Designing an antibody Fv against human C2CD3

The target is human C2 domain-containing protein 3 (C2CD3): SSGLLDVGLRYRRSPRTAEGVLAARTVSISVQIIRACGLQAAAKALAEREPALQFSATVGVNASVTTHLSFLPQGEQRRTHPVACSFCPEFSHHVEFTCNLVTQHCSGEACFLAELLEFAEVIFAVYHENTKSASDIISIESCKEYLLGVVKVPTKELLIKRSGITGWY

The starting Fv, with its heavy and light chains each numbered sequentially: VH: QVQLVQPGAEVKKPGTSVKLSCKASGYTFTDYYMHWVRQAPGQGLEWIGEINPSGGYTNYNQKFKGRATLTVDKSTSTAYMELSSLRSEDTAVYYCARVPYGWYTFGAFDIWGQGTLLTVSS VL: DIVMTQSPDSLAMSLGERVTLNCKASQSVSSYVSWYQQKPGQSPKLLIYKASNRATGVPDRFSGSGSATDFTLTISSVQAEDVADYHCQQYNNWPYTFGQGTKLEIK

Every structure and outcome here is a computer prediction, and nothing has been measured in a lab.

1. What do heavy W103Y and T105I do to the starting design, our first template? In CDR-H3, Trp103 lies against target Gln77, Arg78 and Arg79 and makes backbone hydrogen bonds to Gln74 and Glu145, while heavy Thr105 grazes target Glu145. The pair is predicted to be tolerated, with no real change, and is not kept. Tyrosine reproduces tryptophan's contacts and isoleucine stays peripheral, which probably explains the tie.

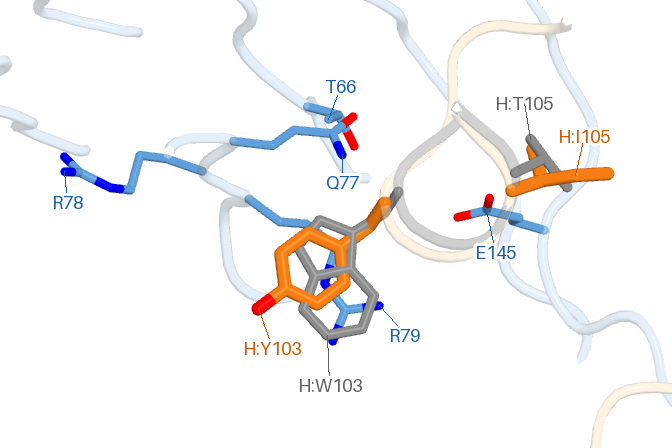
Heavy W103Y and T105I, with old side chains gray, new ones orange, and target residues including Gln77, Arg79 and Glu145 blue. Here and below, any dashes link polar atoms that lie close in one sampled model; some don't hold up in repeat predictions, and the text doesn't count them.

2. How does heavy W103F fare alone, replacing the same tryptophan beside target Gln77 to Arg79? It is predicted to be severely damaging. The variant cannot be placed reliably on the target, so there are no contacts to explain why.

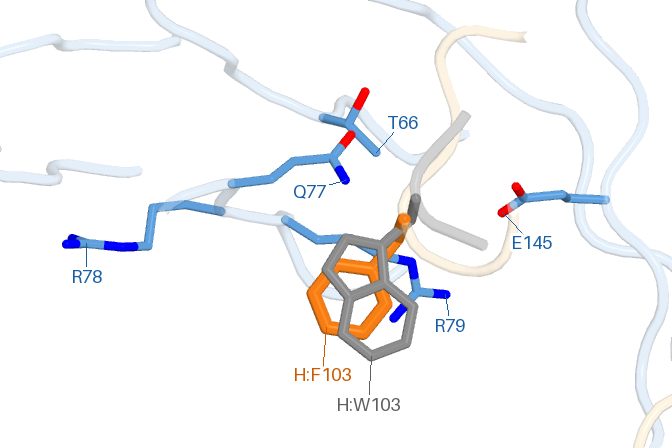
Heavy W103F beside target Thr66, Gln77, Arg78, Arg79 and Glu145.

3. What about heavy W103H with heavy E50Q and light K50G? Unlike the tryptophan, heavy Glu50 in CDR-H2 and light Lys50 in CDR-L2 have no stable target contact. The prediction is that this variant is probably damaging. Heavy His103 reaches target Thr66 and Tyr127 and keeps Gln74 and Gln77, but gives up both arginines and Glu145. The smaller ring may cover this patch less well, though its effect is not isolated.

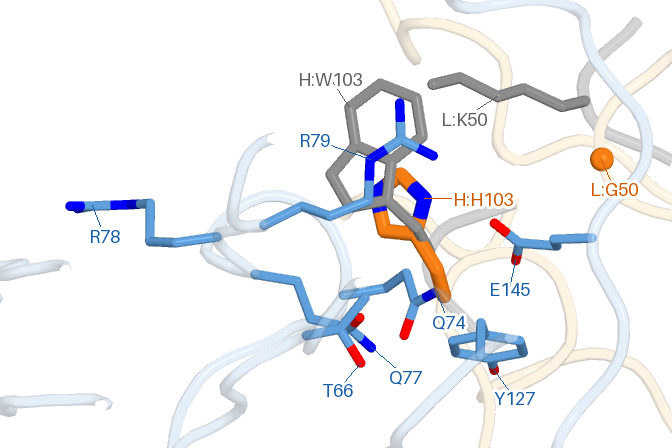
Heavy W103H and light K50G, with target residues including Thr66, Gln74, Gln77 and Tyr127.

4. Does heavy W103F behave differently alongside heavy K65Q? The added mutation replaces a framework lysine that only brushes target Ser107. Again the result is predicted to be highly damaging, with no dependable pose. The framework change offers no rescue.

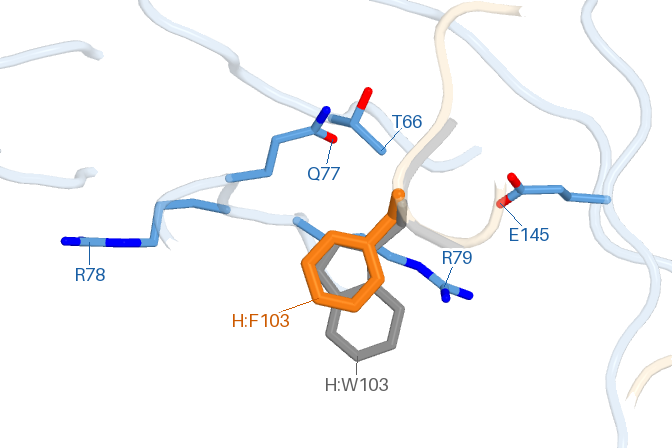
Heavy W103F, shown with target Thr66, Gln77 to Arg79 and Glu145.

5. What happens with heavy S54Y, N59F, Y101V and Y104W together? In CDR-H2, Ser54 hydrogen bonds to target Glu121 and touches Lys152, while heavy Asn59 skims target His105 and Cys106. In CDR-H3, Tyr101 rests on target Ile123 and Val150, and heavy Tyr104 on target Lys144 and Glu145. The set is predicted to be very damaging. No trustworthy pose emerges, and the blame cannot be divided among the four.

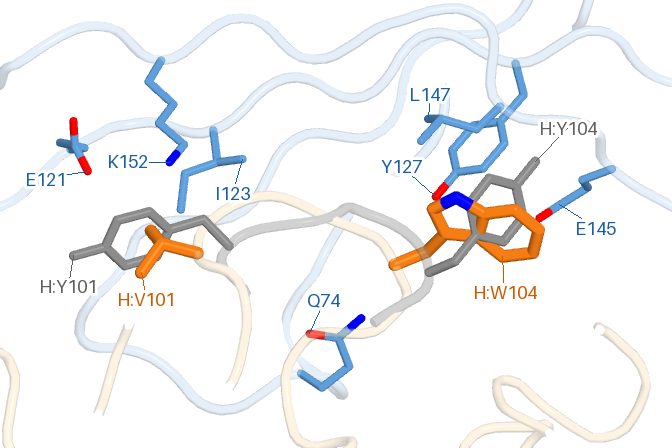
Heavy Y101V and Y104W, with the old binder overlaid on the new pose, near target Ile123, Tyr127, Glu145 and Lys152.

6. How do heavy E50Q, W103Y and T105L combine with light K50G and Y96R? Of the old residues, only heavy Trp103 is firmly engaged, around target Gln77 to Arg79; light Tyr96 in CDR-L3 has no lasting contact. This variant is predicted to be advantageous and becomes the template. The pose shifts: heavy Tyr103 sits against target Thr66, Gln77 and Arg79, light Arg96 grazes target Gln74, and heavy Tyr33 hydrogen bonds to target Glu121. The gain may come from this overall reseating, and no single mutation can claim it.

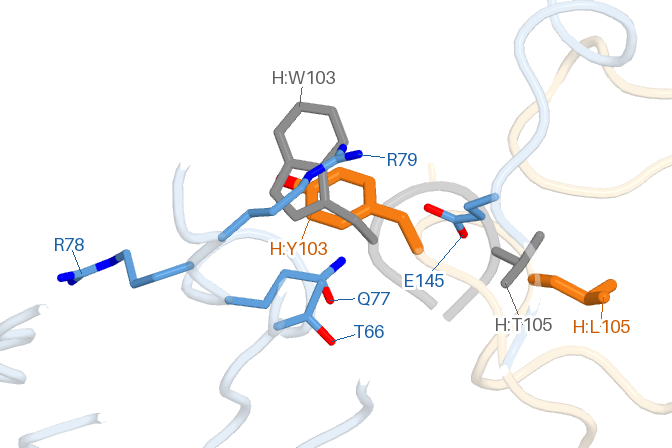
Heavy W103Y and T105L beside target Thr66, Gln77, Arg79 and Glu145.

7. What if heavy Y103W restores the tryptophan, together with heavy F106S? Tyr103 covers the patch around target Gln77, while heavy Phe106 leans on target His68 and makes a backbone hydrogen bond to Gln74. The combination is predicted to be damaging. In a shifted pose, tryptophan adds target Arg78 and Tyr127, and serine hydrogen bonds to target Gln74 and Gln77. These additions may not repay the lost aromatic packing on His68.

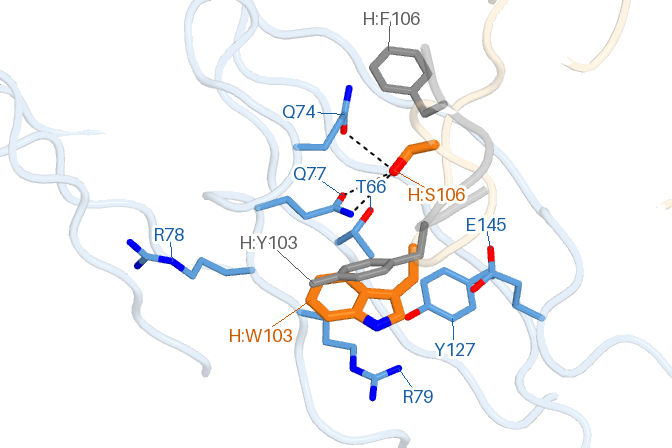
Heavy Y103W and F106S, with target residues including Gln74, Gln77, Arg79 and Tyr127.

8. Where do heavy Y57W, heavy K65Q and light N92Y lead? In the template, heavy Tyr57 of CDR-H2 contacts target Phe119, Ala120 and Glu121, heavy Lys65 is free, and light Asn92 hydrogen bonds to the backbone of target Gln74 and Gly75. They are predicted to be strongly damaging. Heavy Trp57 settles on target Ser70, Phe71, His105 and Phe119, heavy Gln65 bonds to target Ser107, and light Tyr92 covers target Gly75. The pose moves and heavy Tyr33 loses target Glu121 and Lys152, perhaps to accommodate the bulkier tryptophan.

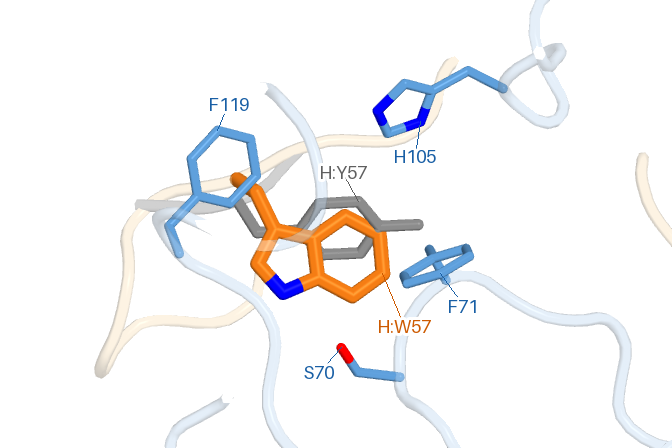
Heavy Y57W, with the old binder overlaid on the new pose, beside target Ser70, Phe71, His105 and Phe119.

9. What does heavy Y103F do? It removes only the hydroxyl from the ring lying against target Thr66, Gln77 and Arg79. The mutation is predicted to be slightly advantageous and joins the template. As the pose adjusts, phenylalanine keeps those contacts and adds target Arg78 and Tyr127. The hydrogen bonds here use the binder's backbone, so the hydroxyl appears dispensable. Since phenylalanine fares badly in the starting design, its value seems to depend on the surrounding mutations.

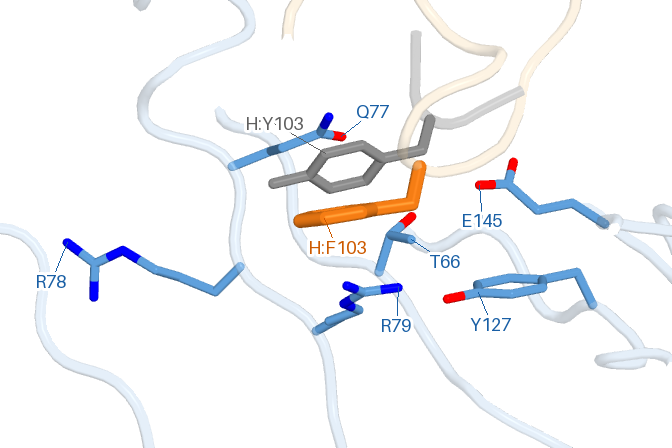
Heavy Y103F among target Thr66, Gln77, Arg78, Arg79, Tyr127 and Glu145.

10. How does CDR-L3 respond to light N92Y and R96Y? Asn92 shares a backbone hydrogen bond with target Gly75, and light Arg96 just reaches target Gln74. Predicted to be tolerated, with no net gain, the pair leaves the template unchanged. Light Tyr92 keeps the bond and rests on Gly75, while light Tyr96 contacts and hydrogen bonds to Gln74. Losses elsewhere, including the bond from heavy Asn52 to target Glu121, may offset this.

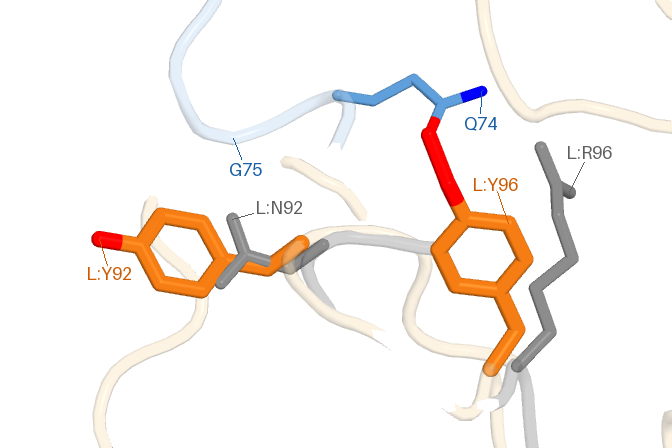
Light N92Y and R96Y beside target Gln74 and Gly75.

11. And if heavy Y104R accompanies light N92Y and R96Y? The light residues start as before, and heavy Tyr104 offers only a backbone hydrogen bond to target Glu145. This variant is predicted to be slightly advantageous, and all three mutations enter the template. Heavy Arg104 keeps that bond, forms a salt bridge with target Glu129 and hydrogen bonds to the backbone of target Cys143. Because the light pair alone is neutral, the arginine and its complementary charge likely supply the gain.

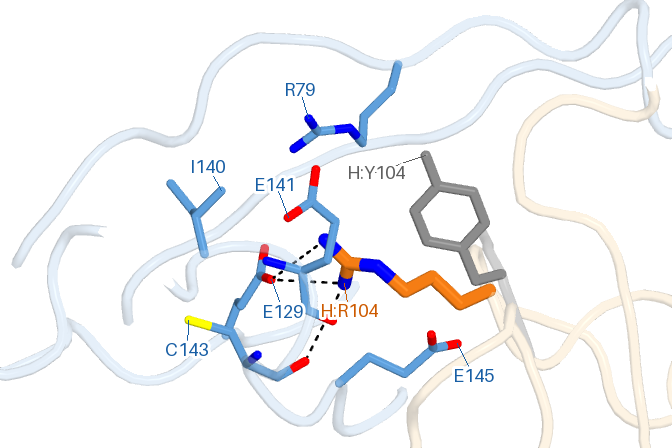
Heavy Y104R, with target residues including Glu129, Cys143 and Glu145.

12. What is the effect of heavy F106N alone? The CDR-H3 phenylalanine now presses against target His68 and Gln74. The swap is predicted to be severely damaging. Asparagine hydrogen bonds to His68, but the packing disappears, as do backbone bonds from heavy Gly102 to target Thr66 and from heavy Phe103 to target Gln77. The ring probably helps seat the whole loop, which also fits the serine result in variant 7.

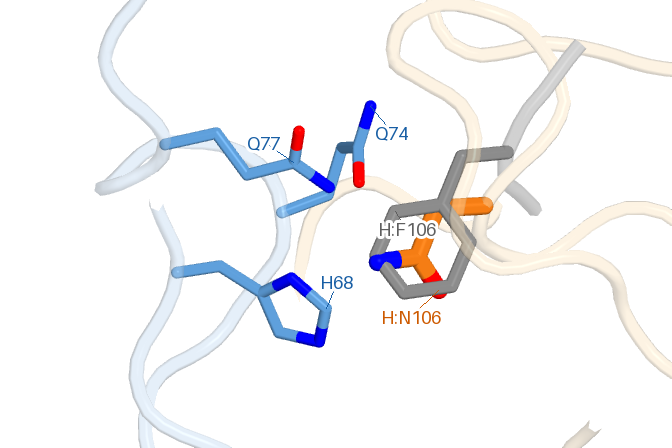
Heavy F106N beside target His68, Gln74 and Gln77.

13. What comes of heavy N59K, heavy K65Q and light N53Y? Heavy Asn59 touches target Cys106, heavy Lys65 has no steady partner, and light Asn53 in CDR-L2 skims target Ser142 and Cys143. The trio is predicted to be mildly damaging. The new lysine retains Cys106, the glutamine engages target Ser107, and the tyrosine lies against Cys143. These contacts do not explain the decline.

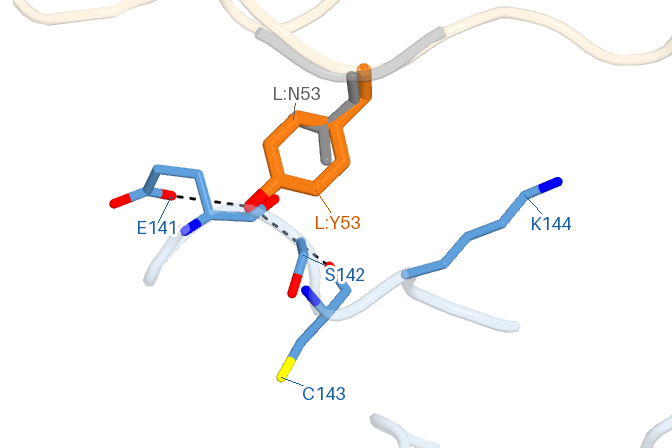
Light N53Y near target Glu141, Ser142, Cys143 and Lys144.

14. How do heavy N52Q and Y101Q fare? Asn52 in CDR-H2 hydrogen bonds to target Glu121, while heavy Tyr101 spans target Ile123, Val150 and Lys152 and hydrogen bonds to that lysine. The pair is predicted to be highly damaging. Heavy Gln52 preserves the Glu121 bond, but heavy Gln101 touches only target Leu147 and Val150. Losing an aromatic ring from this largely hydrophobic surface is the likelier cause, although neither mutation is tested alone.

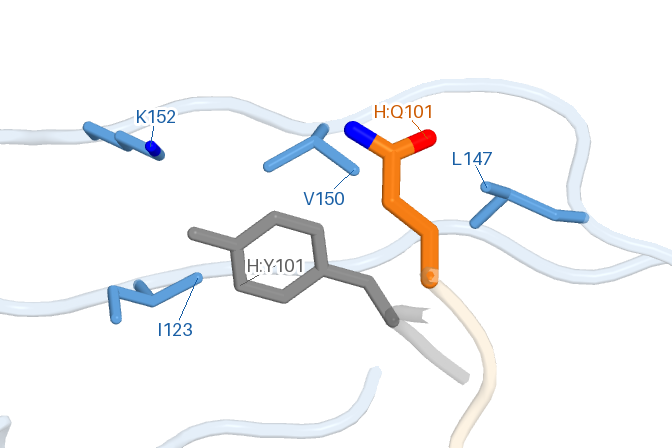
Heavy Y101Q beside target Ile123, Leu147, Val150 and Lys152.

The best design is variant 11, which has a confidently modelled interface and is predicted to be far better than the start. It carries heavy E50Q, W103F, Y104R and T105L with light K50G and N92Y, while light position 96 is back to tyrosine.

Its sequence is: VH: QVQLVQPGAEVKKPGTSVKLSCKASGYTFTDYYMHWVRQAPGQGLEWIGQINPSGGYTNYNQKFKGRATLTVDKSTSTAYMELSSLRSEDTAVYYCARVPYGFRLFGAFDIWGQGTLLTVSS VL: DIVMTQSPDSLAMSLGERVTLNCKASQSVSSYVSWYQQKPGQSPKLLIYGASNRATGVPDRFSGSGSATDFTLTISSVQAEDVADYHCQQYYNWPYTFGQGTKLEIK

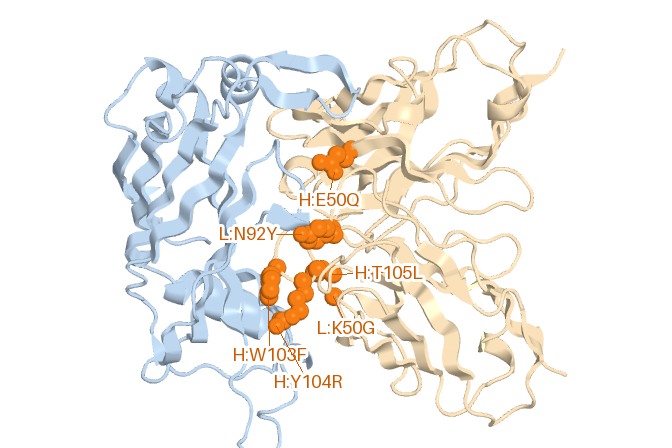
The final complex, with the target pale blue, the binder pale orange, and side chains that differ from the start as orange spheres.

Against this target, the predictions favor an interface centered on an aromatic CDR-H3. Heavy Tyr101 covers target Ile123, Val150 and Lys152, and heavy Phe106 covers target His68 and Gln74. Heavy position 103 suits an aromatic ring near target Thr66, Arg79 and Tyr127, though which ring depends on the rest of the binder. Arginine at heavy 104 appears to add a little by pairing with target Glu129, while the loop's backbone bonds to target Thr66, Gln77 and Glu145.

Around that core, the best model uses small polar side chains at heavy 52 and 54 for target Glu121 and Lys152. Heavy Tyr57 and light Tyr32, Tyr92, Trp94 and Tyr96 line the target stretch from Ser70 to Gln77. The predictions argue against small polar residues at heavy 106 and, less certainly because other mutations come with them, against removing the ring at heavy 101 or enlarging it at heavy 57. Extra contacts at the edges are best avoided when they cost contacts in the core.